Designing a minibinder for ribosomal protein uL24

The target is uL24, a protein of the large ribosomal subunit. Its site consists mostly of strands, with positively charged side chains such as Arg46 and Arg48 alongside nonpolar ones such as Leu27, Phe30 and Ile60.

Target sequence: MKKLNVKKDDTVVVISGKDKGKKGKVLSAFPAEERIVVQGANMVTRHRKPRKQGETGGRIEHEGTINASNVMLVCPKCGVATRVGHAMDGDKKVRVCKKCGKNID

The starting design is a 72-residue minibinder that meets this site with its first and third helices: SAEEEARAELENRLALMQDLAEEVKDPELRRKIEEMIRRMEEVRGKSWEAIAAWIDENNPEYHALVRAAEAQ

Here is the predicted structure of the unmutated complex.
Amino acid sequence: MKKLNVKKDDTVVVISGKDKGKKGKVLSAFPAEERIVVQGANMVTRHRKPRKQGETGGRIEHEGTINASNVMLVCPKCGVATRVGHAMDGDKKVRVCKKCGKNID
Amino acid sequence: SAEEEARAELENRLALMQDLAEEVKDPELRRKIEEMIRRMEEVRGKSWEAIAAWIDENNPEYHALVRAAEAQ
């Protein structure tokens, strides 16, 4: 069973690979594959050819996936790249920042 | 501007979905992509704030479709 410490809408920083140092929002997560899509990371370009006379071709860009282990959460409360802990808030398990200790959910 | 960015992103995504709809071999995947195209065309006529919100809400499905199409 694979769960990710980062979720859609988190801000993360890439800590390894070709996109190291980039910060961006997690646009999508795929926990079973341990992959995420981070805005601006692993950009993939396709070239669209004109299909009819007069139609303009061009470039199409989109983010590919990166391994979730290649990022750290940027805590929304203290702004520091951090590991993620867990705590209970009533009956609900929540994520906490290991740097500042605050609930980040 | 934020408006120009939202509208450009929608057009970029629409172009990608159109391209993938022509490439994919799995008819069920193609139908899902074509439905996404219809939704994008519907939101295209709305305010840029509505477009931006729609894009954010639909990111998981959009990226799932891209991944599925590229895995073929």

All structures and binding effects here are computed rather than measured, and may be mistaken. Each mutant is made from and compared with the template, meaning the best design so far. Edits are always in the binder.

What does arginine in place of Glu23 do?

Result: It is predicted to diminish binding sharply. Glu23, on the first helix, forms a salt bridge with target Arg46, whereas the mutant has no reliable modelled pose. Turning an attraction into a meeting of positive charges is the likely cause. The starting design remains the template.

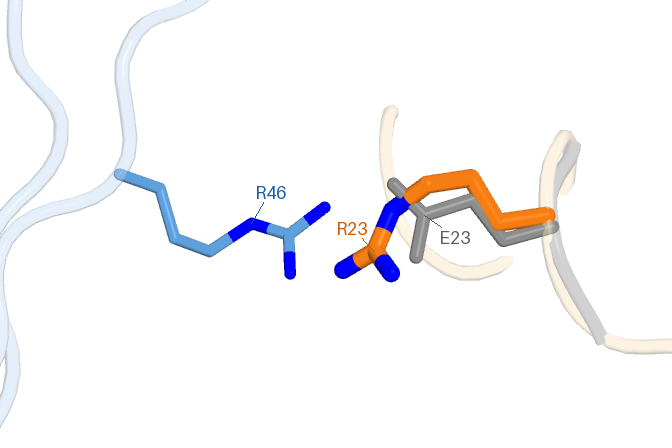
Arginine in place of Glu23 near target Arg46, overlaid on the template's pose, with the old side chain gray, the new one orange and target residues blue. Dashes in these pictures mark polar contacts in a single prediction; some don't hold up in repeat predictions, and the text doesn't count them.

How does the binder fare with leucine in place of Asn12 and glutamate in place of Ala15?

Result: The pair is predicted to diminish binding and is dropped. Position 12 trades a hydrogen bond to the backbone of target Glu61 for contact with target Ile60. Glu15 still touches Ile60, and adds a salt bridge to target Arg48 and a backbone hydrogen bond with target Arg51. Yet on the third helix, Asn59 and His63 lose their hydrogen bonds to target Ser28, and His63 leaves target Phe30. Local gains may come at the cost of the other helix's fit.

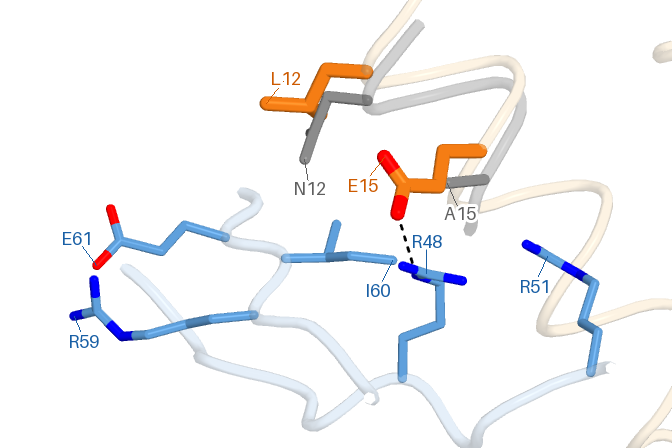
Leucine at 12 and glutamate at 15, with target Arg48, Arg51, Ile60 and Glu61.

What about leucine in place of Asn12 with glutamine in place of Glu23?

Result: This mutant is predicted to diminish binding greatly, so the template stands. No dependable pose emerges. Leucine's side chain cannot hydrogen-bond to the backbone of target Glu61, and neutral glutamine cannot make a salt bridge with target Arg46. Either loss could matter.

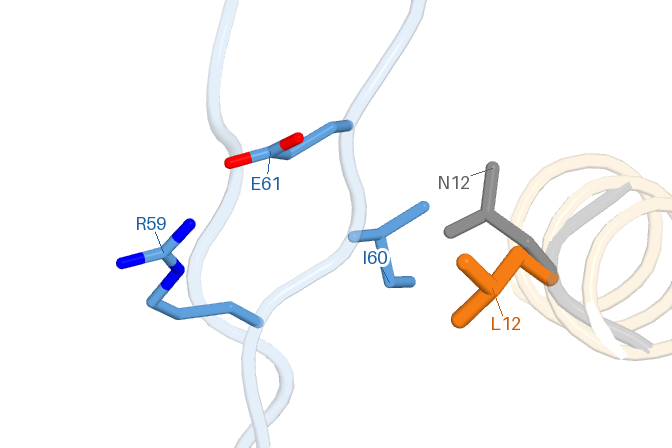
Leucine in place of Asn12, overlaid on the template's pose, with target Arg59, Ile60 and Glu61.

What follows from methionine in place of Arg67?

Result: The edit is predicted to boost binding, and the mutant becomes the template. Arg67, on the third helix, lies against target Phe30 and Thr65 and forms a salt bridge with target Glu33. Methionine keeps the packing without the bridge, while binder Val66 slips away from target His62. A nonpolar side chain apparently suits the surface by Phe30 better than a charged one.

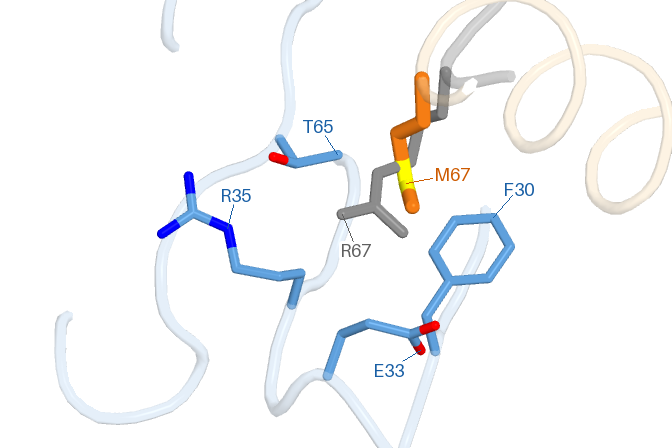
Methionine in place of Arg67, with target Phe30, Glu33, Arg35 and Thr65.

What is the effect of glutamine in place of Asp19 and arginine in place of Pro60?

Result: Together they are predicted to boost binding, and both join the template. Asp19's salt bridge with target Arg46 gives way to hydrogen bonds from the longer glutamine to Arg46 and the backbone of target His47. Pro60 touches target Lys8, whereas Arg60 rests on target Phe30 and makes backbone hydrogen bonds with target Ser28 and Ala29. Binder Gln18 loses its hydrogen bond to target Arg48. The new backbone bonds may anchor the helices, though neither edit can be credited alone.

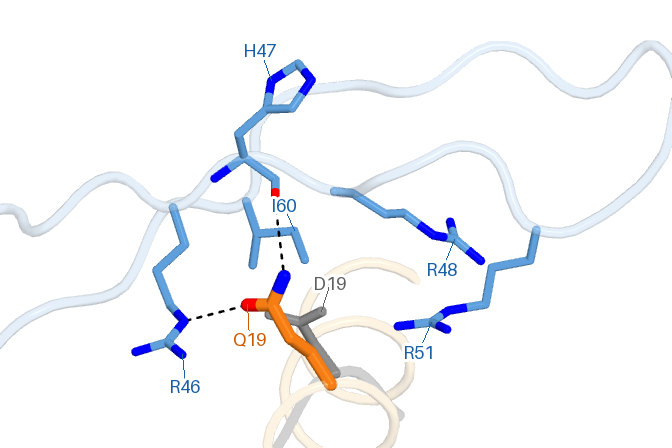
Glutamine in place of Asp19, with target Arg46, His47, Arg48, Arg51 and Ile60.

How do isoleucine in place of Leu20 and glutamine in place of Met67 compare with the template?

Result: They are predicted to diminish binding steeply and are discarded. Either side chain at 20 only grazes target Arg46. Gln67 keeps contact with target Thr65 but loses target Phe30. Binder Val66 regains target His62, while Gln19 loses its hydrogen bond to Arg46. A polar amide seems a poor partner for Phe30's ring, although the edit at 20 may contribute.

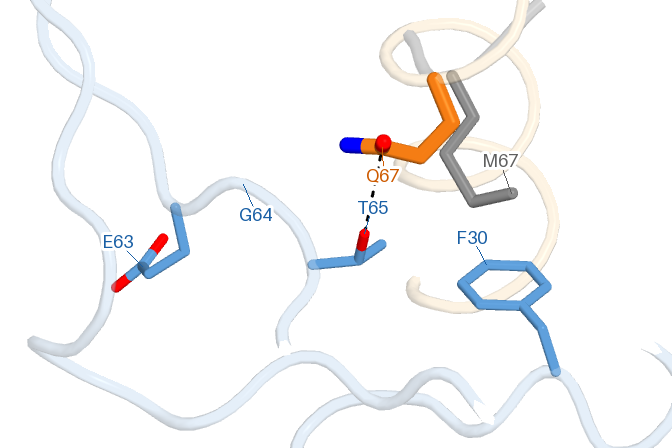
Glutamine in place of Met67, with target Phe30, Glu63, Gly64 and Thr65.

What happens with arginine in place of Glu57 and phenylalanine in place of Tyr62?

Result: Predicted binding is about the same, and neither edit is kept. Glu57 has no lasting target contact, and arginine merely brushes target Lys8. Binder Tyr62 skims target His62, a contact phenylalanine does not sustain. Both third-helix positions seem too peripheral to matter much.

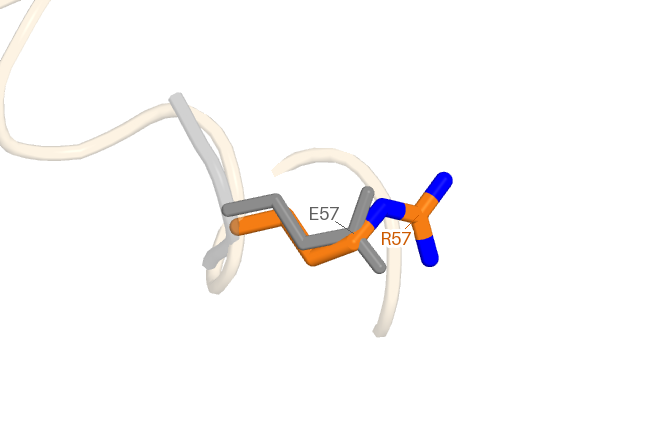
Arginine in place of Glu57, with no target residue near enough to draw.

And leucine in place of Glu49?

Result: The edit is predicted to leave binding essentially unchanged, so the template stays. Neither side chain at this third-helix position makes steady contact with the target, which probably explains the indifference. Elsewhere, binder Gln19 settles against target Arg46.

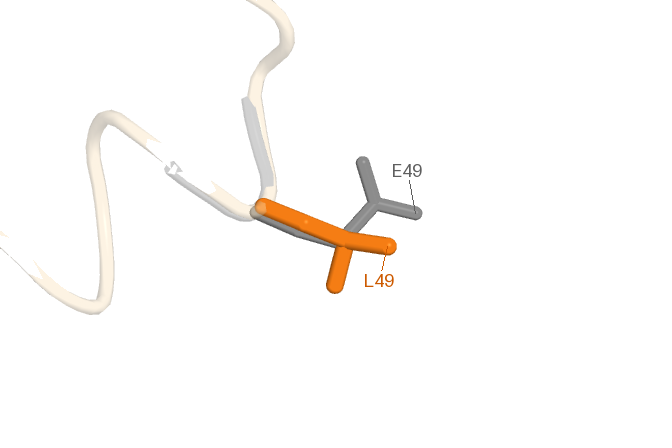
Leucine in place of Glu49, with no target residue within drawing range.

What comes of asparagine in place of Leu16 and methionine in place of Glu70?

Result: This combination is predicted to diminish binding severely and is rejected. Leu16 nestles against target Ile60 and His62; asparagine keeps Ile60 and hydrogen-bonds to target Arg46, but loses His62. Glu70 has a salt bridge with Arg46 and a hydrogen bond to His62, while methionine holds no contact. Binder Gln19 also loses its bonds to Arg46 and target His47, though Val66 gains contact with His62. Disruption of the network around Arg46 and His62 is a plausible cause.

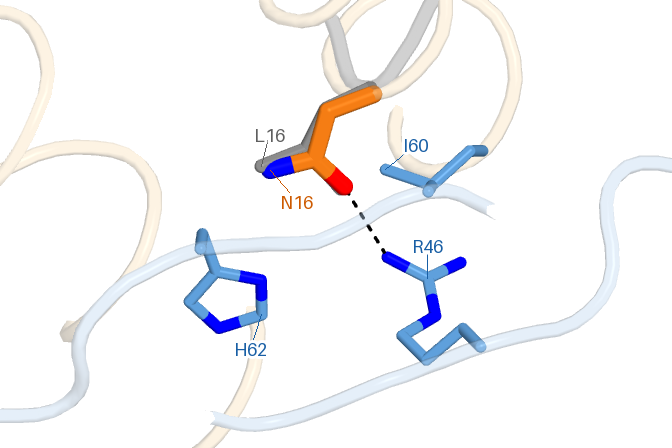
Asparagine in place of Leu16, with target Arg46, Ile60 and His62.

What do histidine in place of Asn12 and serine in place of Asn59 bring?

Result: Little changes in predicted binding, and the template is retained. His12 preserves the hydrogen bond to the backbone of target Glu61. Ser59 preserves the backbone hydrogen bond with target Ser28 but gives up contact with target Leu27. Binder Leu20 gains contact with target Arg46, Ala15 leaves target Ile60, and Gln19 loses its bonds to Arg46 and target His47. The contacts do not explain why these losses cost so little.

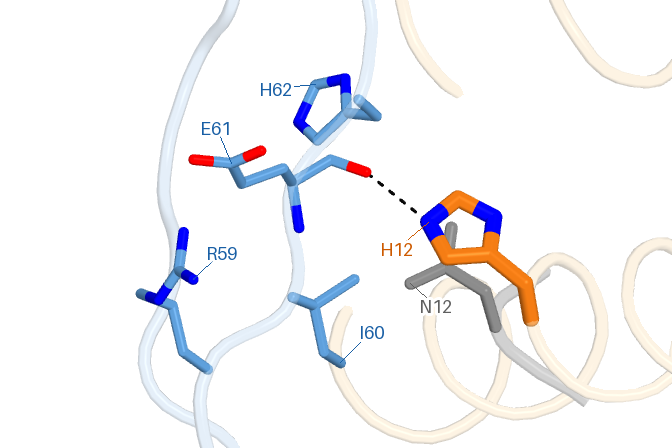
Histidine in place of Asn12, with target Arg59, Ile60, Glu61 and His62.

How about leucine in place of Ala15 with asparagine in place of Glu23?

Result: These edits are predicted to diminish binding and are set aside. Leucine touches target Arg48 and Ile60, just as alanine does in the template. Asparagine, shorter than glutamate and neutral, loses the salt bridge with target Arg46. Binder Gln19 also loses its hydrogen bond to Arg46 and now touches Ile60. The weakened hold on Arg46 is the likelier explanation.

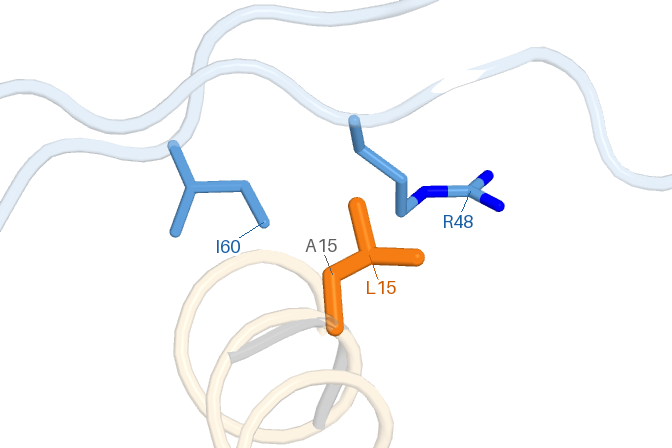
Leucine in place of Ala15, with target Arg48 and Ile60.

What is expected from isoleucine in place of both Val66 and Met67?

Result: The pair is predicted to boost binding, giving a new template. Val66 hardly reaches target His62, whereas isoleucine, a carbon larger, packs against it. Ile67 retains methionine's contacts with target Phe30 and Thr65. Fuller nonpolar packing along the third helix probably helps, but the edits' shares cannot be separated.

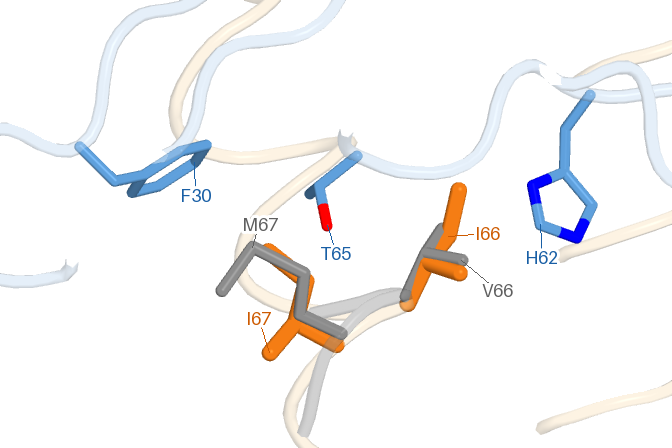
Isoleucine at 66 and 67, with target Phe30, His62 and Thr65.

What does asparagine in place of His63 change?

Result: It is predicted to diminish binding, and histidine stays. Binder His63 sits among target Leu27, Ser28, Phe30 and Val37 and hydrogen-bonds to Ser28. Asparagine keeps that bond and touches Phe30 and Val37, but no longer packs against Leu27 or Ser28. Binder Asn59 and Arg60 lose their backbone hydrogen bonds with Ser28, though Arg60 now leans on it. The ring seems to fill this spot better than a small amide.

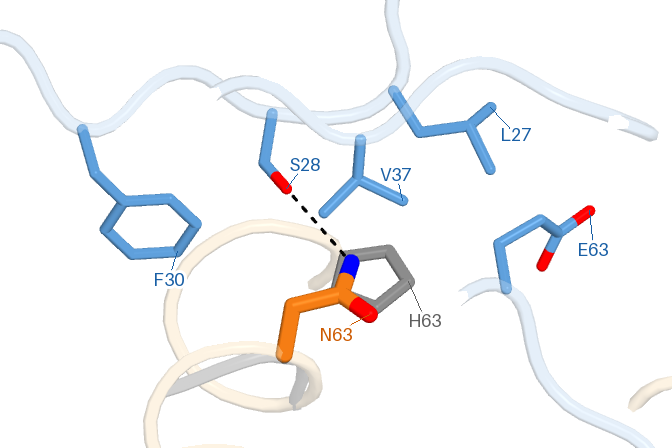
Asparagine in place of His63, with target Leu27, Ser28, Phe30, Val37 and Glu63.

What if the binder has proline in place of Ala15?

Result: Proline is predicted to diminish binding and is not adopted. Alanine touches target Arg48 and Ile60, while proline touches only Arg48. Lacking a backbone NH, proline may also distort the first helix.

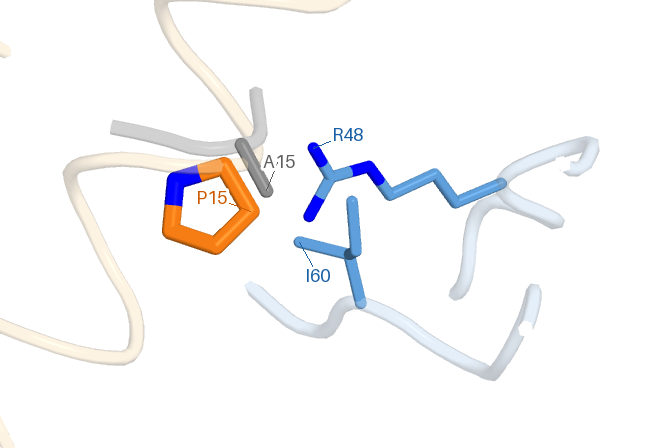
Proline in place of Ala15, with target Arg48 and Ile60.

Where do arginine in place of Glu23 and glutamate in place of Asp56 lead?

Result: The mutant is predicted to diminish binding, so the template holds. Arg23 sets a positive charge beside target Arg46 where there was a salt bridge. Binder Gln19 loses its hydrogen bond to Arg46, and Glu70 its hydrogen bond to target His62. Glu56 keeps aspartate's backbone hydrogen bond with target Lys8, switches the salt bridge from Lys8 to target Lys25, and avoids the like charge of target Asp9. Repulsion at 23 probably dominates; the drop is milder than with Arg23 alone, but the template differs too.

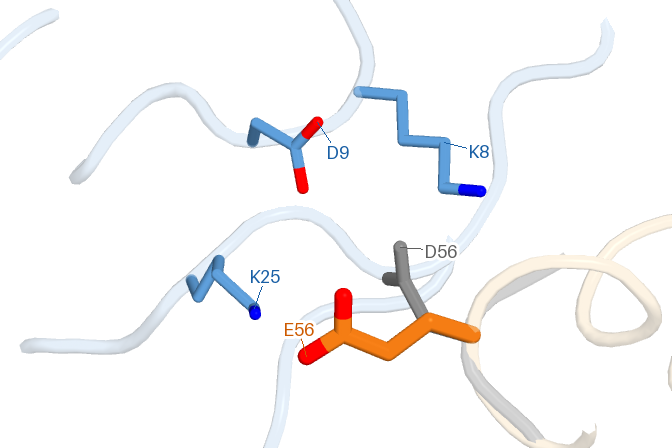
Glutamate in place of Asp56, with target Lys8, Asp9 and Lys25.

What is the outcome of tryptophan in place of Leu20 and lysine in place of Asn59?

Result: They are predicted to diminish binding drastically, and neither is kept. In the template, Leu20 sits just within reach of target Arg46, while Asn59 lies against target Leu27 and makes a backbone hydrogen bond with target Ser28. The mutant has no trustworthy pose to inspect. Tryptophan's bulk, or lysine's charge near target Lys8, could be responsible.

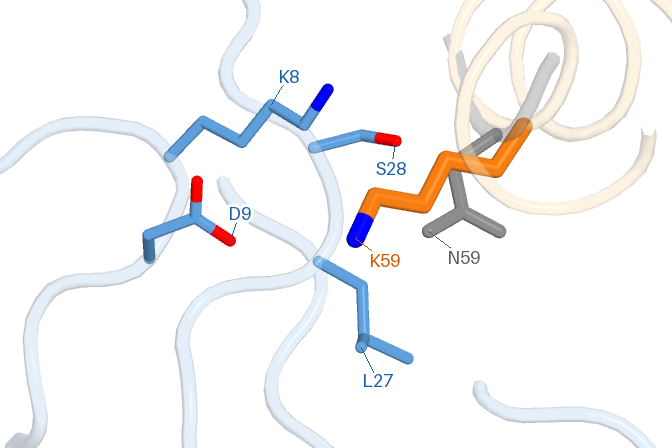
Lysine in place of Asn59, overlaid on the template's pose, with target Lys8, Asp9, Leu27 and Ser28.

The best design overall carries glutamine in place of Asp19, arginine in place of Pro60, and isoleucine in place of both Val66 and Arg67. It is predicted to bind far better than the starting design, with a confidently modelled interface.

Final sequence: SAEEEARAELENRLALMQQLAEEVKDPELRRKIEEMIRRMEEVRGKSWEAIAAWIDENNREYHALIIAAEAQ

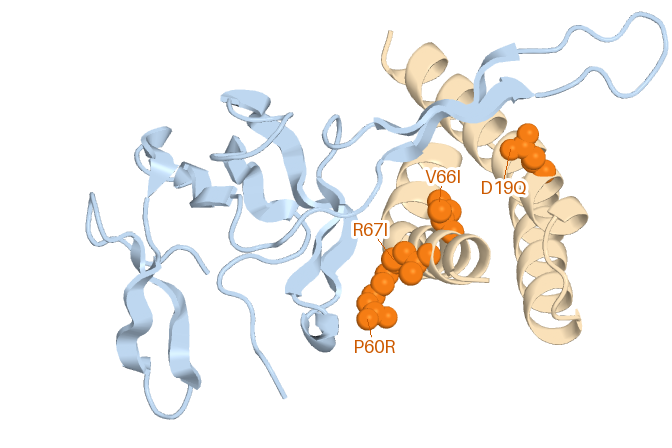
The final complex, with the target pale blue, the binder pale orange and side chains that differ from the start as orange spheres.

The predictions favor a binder that meets target Arg46 with glutamates at 23 and 70 and glutamine at 19. They favor nonpolar side chains at 16, 66 and 67, covering target Ile60, His62 and Phe30, and histidine at 63 among target Leu27, Phe30 and Val37. Polar residues at 12, 59 and 60 supply backbone hydrogen bonds with target Glu61, Ser28 and Ala29, and alanine suffices at 15. Several of these preferences rest on paired edits and are less certain.

The predictions argue against positive charge at 23, proline at 15 and asparagine at 63. More tentatively, they disfavor neutral amides at 16, 23 or 67, methionine at 70, leucine at 12, tryptophan at 20 and lysine at 59. The edits tried at peripheral binder positions 49, 57 and 62 offer no predicted gain.